# A Helical Minibinder on a DUF3168 Domain: Mutations at the Interface

The target was a DUF3168 domain-containing protein from *Sphingomonas*.

Target sequence: MSASINTGVTNHDDITALRLRFLDAWDDLTPVIIPGADEADDEPATAYVVLNVFPNDEDRLTIGYQPDYEAKGIVWIDVYSPLADKDAAAWSLADRAASIFRDWRSDDGRIRCETASFRNGADEGKFMRLIVNLAYRARH

Starting binder sequence: RIKLLKRLLKNLKRNKKDMEEYLEEMEESGDEDDDDFAELIKSIAESMEERIKRAEEELQKEIEKEQ

Every structure and every outcome described here is a prediction model's reading of the interface; none was measured in a laboratory.

## p.Arg14Asn

Relative to the parent sequence, here the starting design, p.Arg14Asn seemed to disfavor complex formation with the target, by a plain margin in the prediction. Arg14, on the binder's first helix, had formed a salt bridge with target Glu124 and lain against target Arg129, despite their like charges. Asn14 kept only a marginal contact with Glu124. The likely cost was the lost charge pairing, since asparagine is neutral. The parent sequence was unchanged.

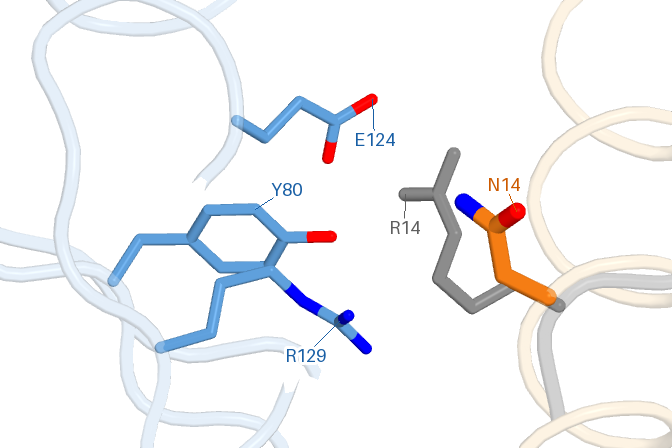
Close-up of p.Arg14Asn near target Tyr80, Glu124 and Arg129, with the old side chain in gray, the new one in orange and the target's residues in blue. The close-ups each come from a single predicted structure, whose polar contacts are dashed; the discussion ignores those that don't recur across predictions.

## p.Asn15Val

The p.Asn15Val mutant's affinity for the target was estimated to be plainly higher than that of the parent sequence. Asn15, on the first helix, had hydrogen-bonded to target Asn52 and touched target Phe54. Val15 gave up the hydrogen bond but lay against both Phe54 and Trp76. A nonpolar side chain probably suited these two aromatic neighbors better than a polar one. The mutation was carried forward, and Val15 became part of the parent sequence.

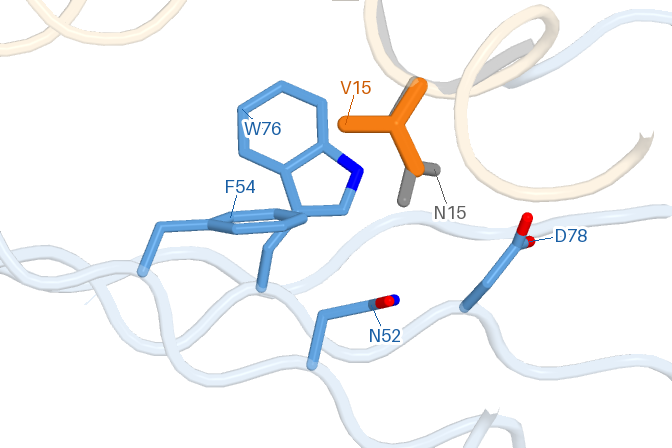
Close-up of p.Asn15Val near target Asn52, Phe54, Trp76 and Asp78.

## p.Leu40Phe/p.Ile41Met

With p.Leu40Phe/p.Ile41Met, the overall complex was predicted to be about as tightly bound as before. Both positions lie on the second helix. Phe40 kept Leu40's contacts with target Asn56, Gly73, Ile74 and Ala135 and added Lys72; Met41 kept Ile74 and added Trp76. Meanwhile, the binder's Phe37 lost contacts with Ile74, Asn133 and Leu134. The gains and losses may have offset each other, though the pair cannot be separated. Neither mutation was kept.

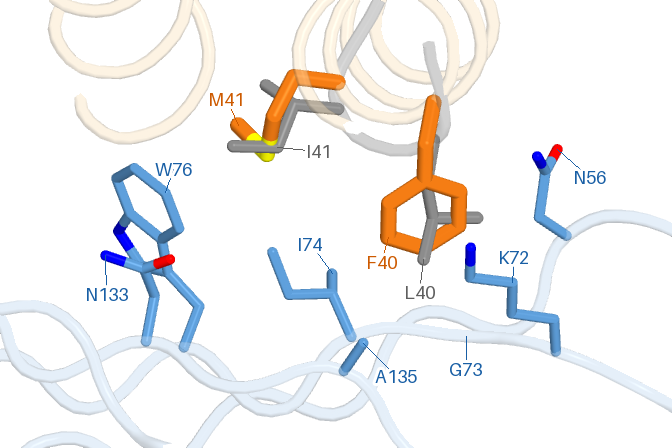
Close-up of p.Leu40Phe/p.Ile41Met near target Asn56, Lys72, Gly73, Ile74, Trp76, Asn133 and Ala135.

## p.Arg14Tyr/p.Met19Asn

Predicted binding by the p.Arg14Tyr/p.Met19Asn mutant trailed that of the parent sequence by a large margin. Both residues sit on the first helix. Tyr14 still met target Glu124, now through a hydrogen bond, but lost the salt bridge and the contacts with Tyr80 and Arg129. Asn19 kept target Trp76 but lost Phe54, which Met19 had also covered. Lost charge at one site and lost nonpolar surface at the other could both have contributed; their shares are unknown. The parent sequence stood.

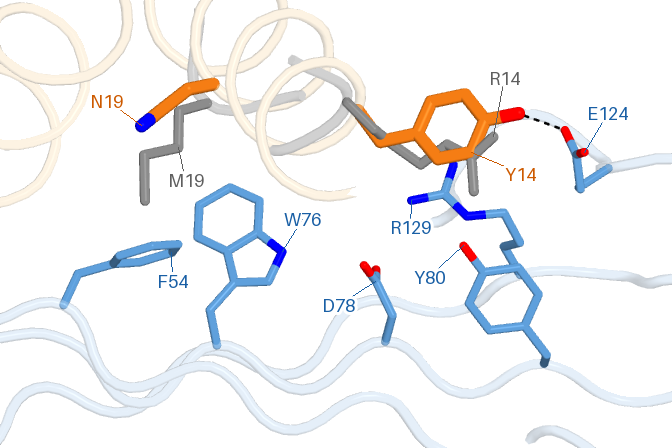
Close-up of p.Arg14Tyr/p.Met19Asn near target Phe54, Trp76, Asp78, Tyr80, Glu124 and Arg129.

## p.Phe37Met

Relative to the parent sequence, p.Phe37Met seemed to leave complex formation with the target unaffected, as far as the prediction could tell. Phe37, on the second helix, had touched target Ile74, Asn133, Leu134 and Ala135. Met37 retained only Ala135. The contacts alone do not explain why so visible a loss carried no predicted penalty, but it suggests that the aromatic ring was not essential here. Phe37 was retained.

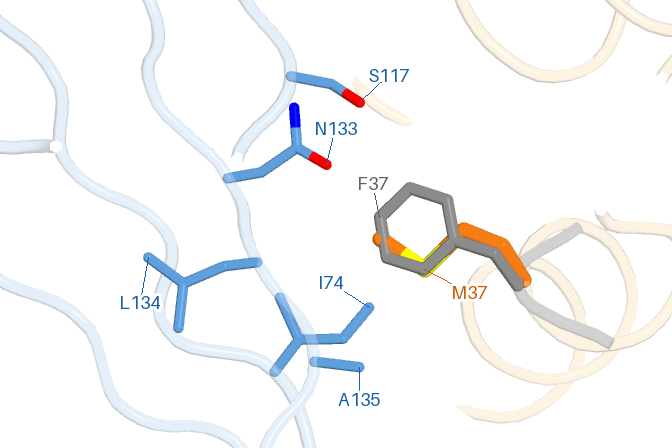
Close-up of p.Phe37Met near target Ile74, Ser117, Asn133, Leu134 and Ala135.

## p.Arg7Tyr

The p.Arg7Tyr mutant's affinity for the target was estimated to be plainly higher than that of the parent sequence. On the first helix, Arg7 had used its side chain to hydrogen-bond to the backbone of target Ala40 and Asp41. Tyr7 instead lay against Ile33, Pro35 and Ala40. Exchanging those polar contacts for a broad aromatic surface against largely nonpolar neighbors may have helped. Tyr7 joined Val15 in the parent sequence.

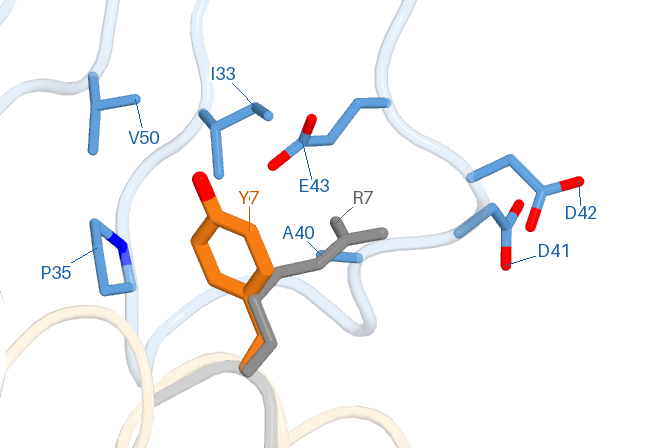
Close-up of p.Arg7Tyr near target Ile33, Pro35, Ala40, Asp41, Asp42, Glu43 and Val50.

## p.Met19Leu/p.Ile44Phe

With p.Met19Leu/p.Ile44Phe, the overall complex was predicted to be plainly more loosely bound. Leu19, on the first helix, kept target Trp76 but lost Phe54. Phe44, on the second, kept Phe54 and Ile74 and exchanged Asn56 for Trp76. Nearby, the binder's Leu40, Ile41 and Met48 each lost a contact. The larger aromatic side chain may have disturbed its neighbors, but the two mutations were not tested apart. Met19 and Ile44 stayed.

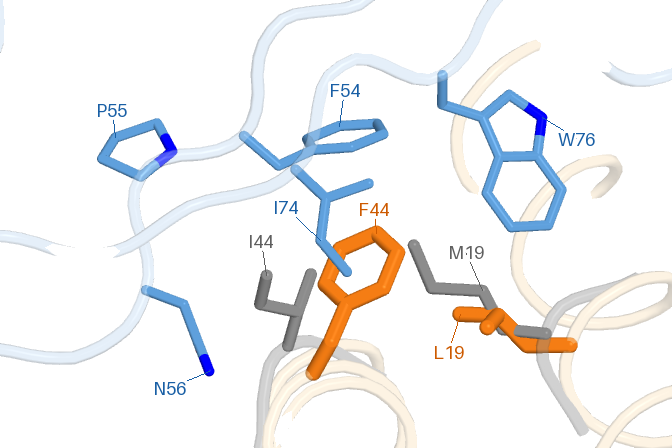
Close-up of p.Met19Leu/p.Ile44Phe near target Phe54, Pro55, Asn56, Ile74 and Trp76.

## p.Asp18Ser/p.Tyr22Leu

Predicted binding by the p.Asp18Ser/p.Tyr22Leu mutant resembled that of the parent sequence. On the first helix, Asp18 had paired with target Arg129 in a salt bridge, close to the like-charged Asp78. Ser18 kept a hydrogen bond to Arg129 and touched Trp76. Leu22 still met Arg119 but lost Tyr22's contact with Trp76. Removing the repulsion from Asp78 may have compensated for the lost salt bridge. Neither mutation was carried forward.

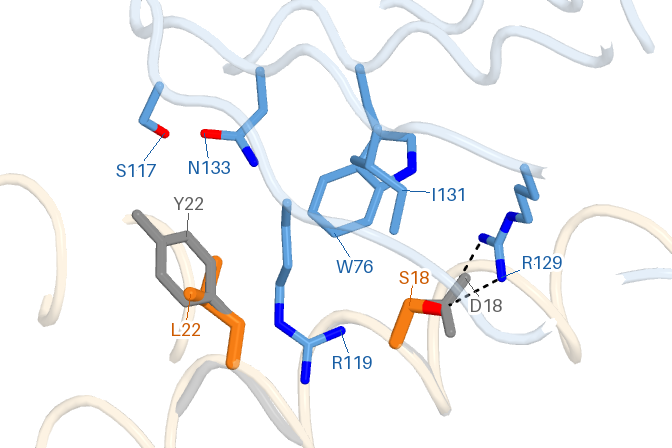
Close-up of p.Asp18Ser/p.Tyr22Leu near target Trp76, Ser117, Arg119, Arg129, Ile131 and Asn133.

## p.Leu4Met/p.Ile41Leu

Relative to the parent sequence, p.Leu4Met/p.Ile41Leu seemed to favor complex formation with the target, by a plain predicted margin. Position 4 lies near the start of the first helix, where Met4 kept target Gly36 and Glu39 and exchanged Asp38 for Ala37. On the second helix, Leu41 touched Ile74 just as Ile41 had. These small changes do not clearly explain the gain, nor show which mutation produced it. Both were carried forward, alongside Tyr7 and Val15.

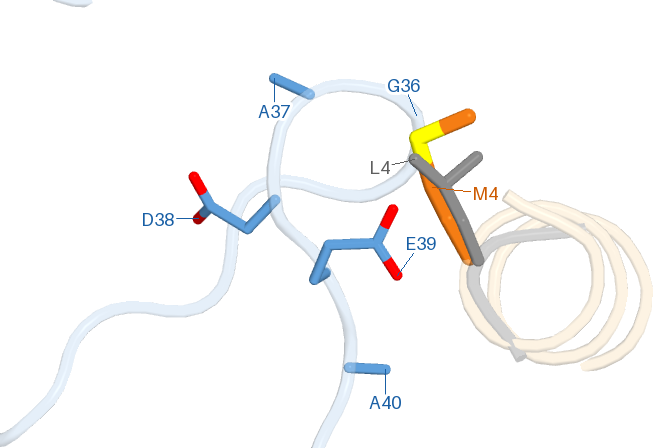
Close-up of p.Leu4Met near target Gly36, Ala37, Asp38, Glu39 and Ala40.

## p.Val15Met

The p.Val15Met mutant's affinity for the target was estimated to be far lower than that of the parent sequence. Met15 kept Val15's contacts with target Phe54 and Trp76 and even added Asn52. Elsewhere on the first helix, however, Met4 lost Gly36 and Ala37, and Tyr7 lost Pro35. One reading is that the longer side chain fitted poorly and disturbed the rest of the helix's contacts. Val15 was retained.

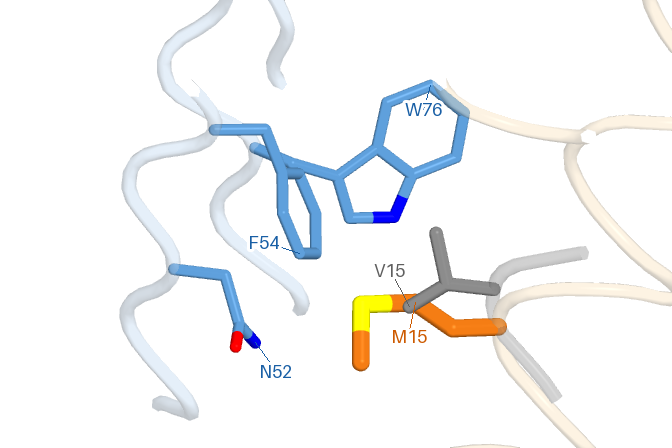
Close-up of p.Val15Met near target Asn52, Phe54 and Trp76.

## p.Asn11Leu/p.Met19Phe

With p.Asn11Leu/p.Met19Phe, the overall complex was predicted to be plainly more loosely bound. Asn11, on the first helix, had touched target Pro35 and hydrogen-bonded to Asn52; Leu11 met only Val50. Phe19 kept both of Met19's partners, Phe54 and Trp76. Met4 and Tyr7 also lost contacts around Gly36, Ala37 and Pro35. Losing the polar partnership with Asn52 may have mattered, but a contribution from Phe19 cannot be excluded. The parent sequence was unchanged.

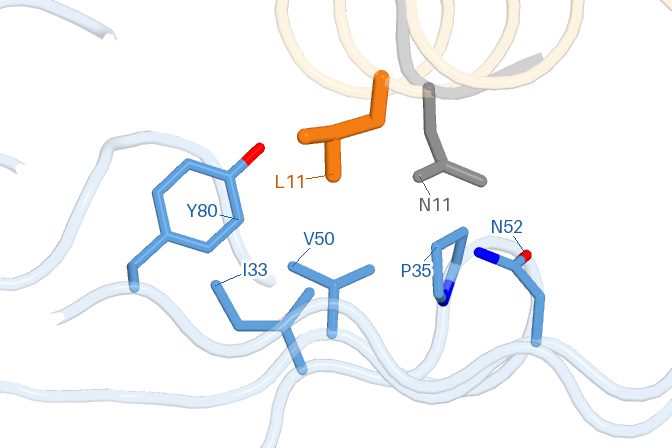
Close-up of p.Asn11Leu near target Ile33, Pro35, Val50, Asn52 and Tyr80.

## p.Arg14Lys

Predicted binding by the p.Arg14Lys mutant resembled that of the parent sequence. Lys14 reproduced the pattern of Arg14: a hydrogen bond to target Tyr80, a salt bridge with Glu124, and contact with the like-charged Arg129. The shared positive charge probably accounts for the similarity. Arg14 was nonetheless retained.

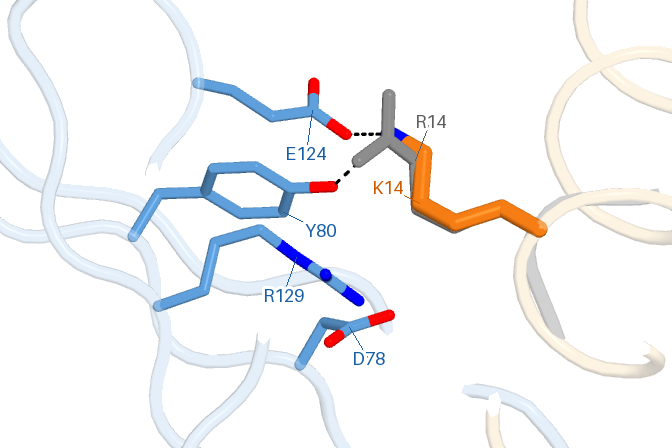
Close-up of p.Arg14Lys near target Asp78, Tyr80, Glu124 and Arg129.

## p.Lys3Val

Relative to the parent sequence, p.Lys3Val seemed to leave complex formation with the target unaffected in the prediction. Lys3, near the start of the first helix, had made only slight contact with target Glu39 and Ala40, and Val3 grazed Ala40 alone. With so little contact at stake, removing the charge probably changed little. Lys3 stayed.

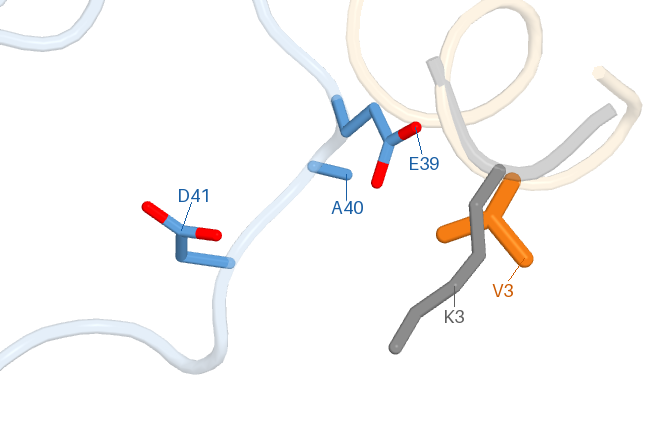
Close-up of p.Lys3Val near target Glu39, Ala40 and Asp41.

## p.Glu21Gln

The p.Glu21Gln mutant's affinity for the target was estimated to be close to that of the parent sequence. Glu21, on the first helix, sat at the fringe of target Arg119, and Gln21 kept the same faint contact. The negative charge had formed no salt bridge there, so its removal plausibly cost little. The mutation was not adopted.

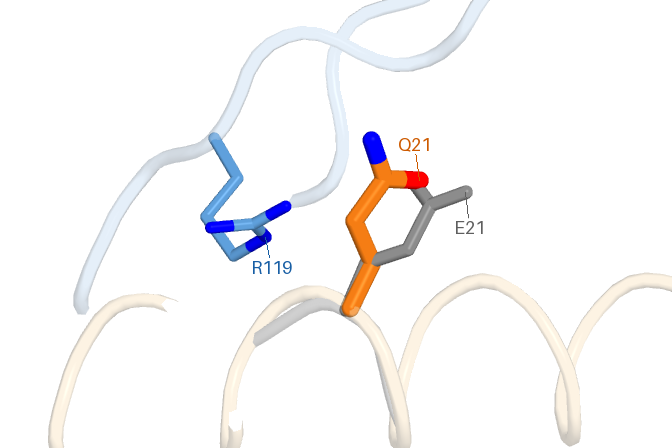
Close-up of p.Glu21Gln near target Arg119.

## p.Tyr7Arg

With p.Tyr7Arg, the overall complex was predicted to be about as tightly bound as before. Tyr7 had rested against target Ile33, Pro35 and Glu43. Arg7 kept Ile33, met Ala40, and used its side chain to hydrogen-bond to the backbone of Asp41. This restored the starting residue, yet the advantage once predicted for tyrosine did not reappear as a loss. Its benefit may therefore have depended on the surrounding sequence, now altered at positions 4 and 41. Tyr7 remained.

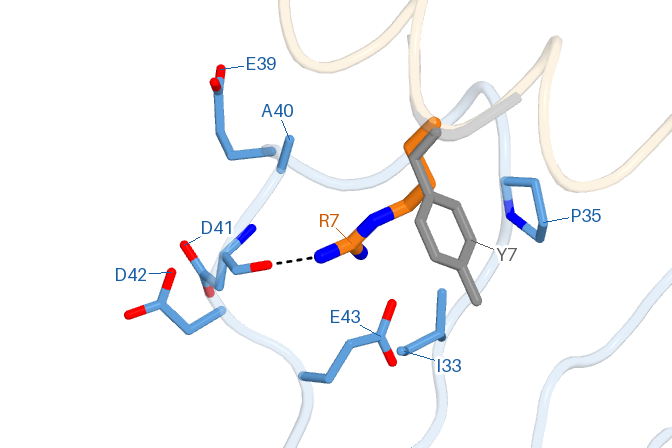
Close-up of p.Tyr7Arg near target Ile33, Pro35, Glu39, Ala40, Asp41, Asp42 and Glu43.

## p.Met19Trp

Predicted binding by the p.Met19Trp mutant trailed that of the parent sequence by a plain margin. Trp19 kept target Phe54 and Trp76 and added Ile74, while the binder's Tyr22 exchanged its contact with Trp76 for a hydrogen bond to Ser117. More contact did not bring a better prediction; the bulk of tryptophan may have been poorly accommodated. Met19 was retained.

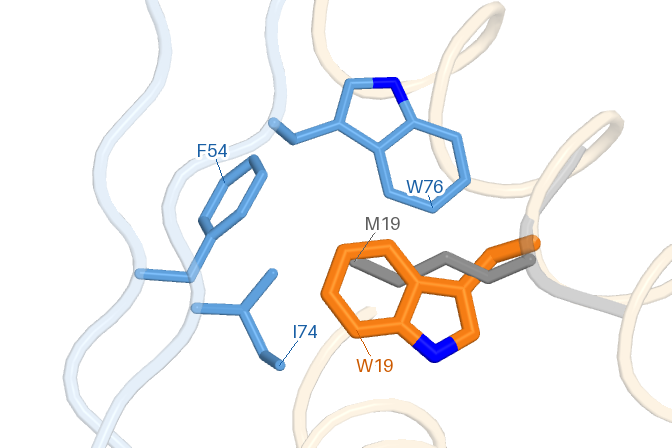
Close-up of p.Met19Trp near target Phe54, Ile74 and Trp76.

## p.Leu8Lys

Relative to the parent sequence, p.Leu8Lys seemed to leave complex formation with the target unaffected in the prediction. Leu8, on the first helix, had touched target Pro35 and Gly36; Lys8 kept only Gly36. Lys10 of the binder gained a salt bridge with Glu124, which may have offset the lost nonpolar contact. Leu8 stayed.

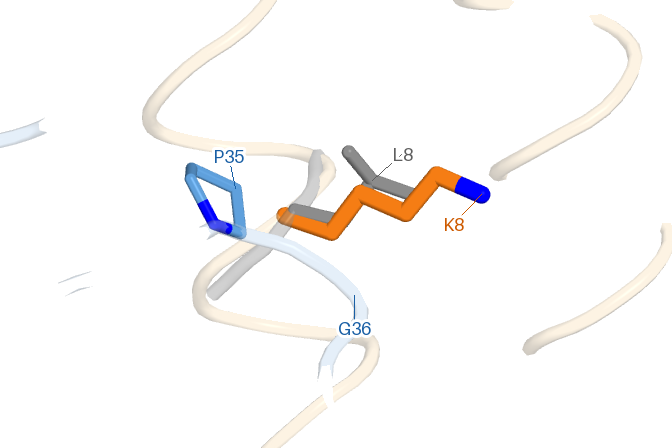
Close-up of p.Leu8Lys near target Pro35 and Gly36.

## p.Arg1Gln

The p.Arg1Gln mutant's affinity for the target was estimated to be close to that of the parent sequence. Arg1, in the loop before the first helix, made only a marginal contact with target Glu39, as did Gln1. Losing the positive charge probably mattered little at so slight a contact. Arg1 was kept.

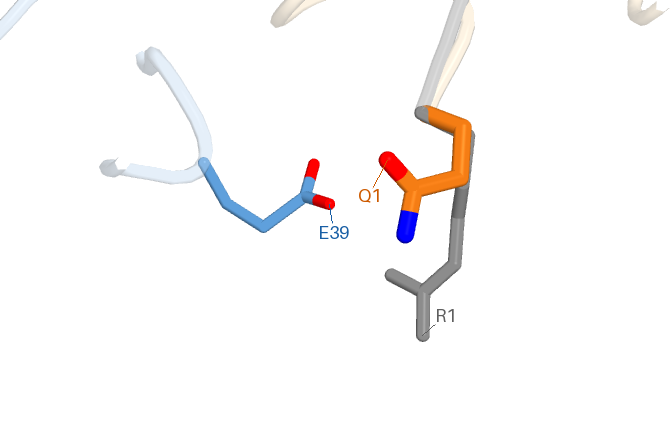
Close-up of p.Arg1Gln near target Glu39.

## The final design

The best design overall combined p.Leu4Met, p.Arg7Tyr, p.Asn15Val and p.Ile41Leu. Its binding was predicted to be far better than that of the starting design, with a confidently modelled interface.

Final binder sequence: RIKMLKYLLKNLKRVKKDMEEYLEEMEESGDEDDDDFAELLKSIAESMEERIKRAEEELQKEIEKEQ

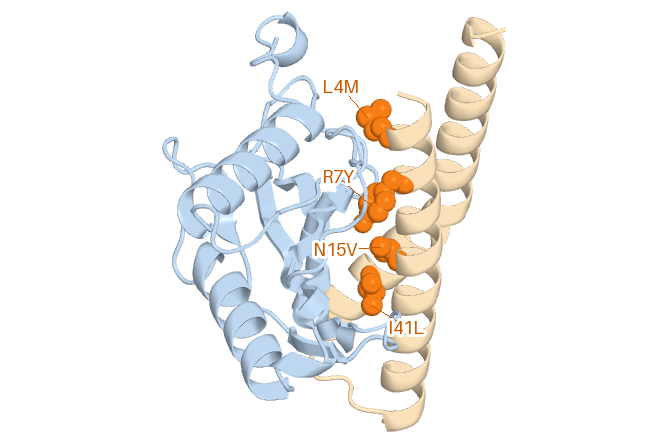
The whole final complex, with the target in pale blue, the binder in pale orange and the side chains that differ from the start as orange spheres.

## What this target wants from a binder

The predictions favored a binder that lays two helices across the target, with nonpolar side chains over Phe54, Ile74 and Trp76 and well-placed charges at the edge. At position 15, compact, nonpolar valine was preferred to both polar asparagine and longer methionine. Methionine was the best residue tried at position 19: tryptophan alone was predicted to be worse, while asparagine, leucine and phenylalanine also fared worse, but only alongside other mutations.

Position 14 called for a positive charge facing Glu124. Arginine and lysine were predicted to be equivalent, whereas neutral asparagine was worse. Asparagine at position 11, which reached Asn52, also appeared worth keeping, though its replacement was tested only with a second mutation.

Other positions were more tolerant. Tyrosine at position 7 helped in one background, but arginine matched it in a later one. Position 37 accepted methionine, and position 8 accepted lysine. Positions 1, 3 and 21, at the margins, had little predicted influence. Methionine at position 4 and leucine at position 41 were favored together, with their separate merits unresolved.

The predictions advised against discarding the charge at position 14 and against adding bulk at positions 15 and 19 merely to gain contacts: both p.Val15Met and p.Met19Trp touched more of the target at the mutated site, yet were predicted to bind less well.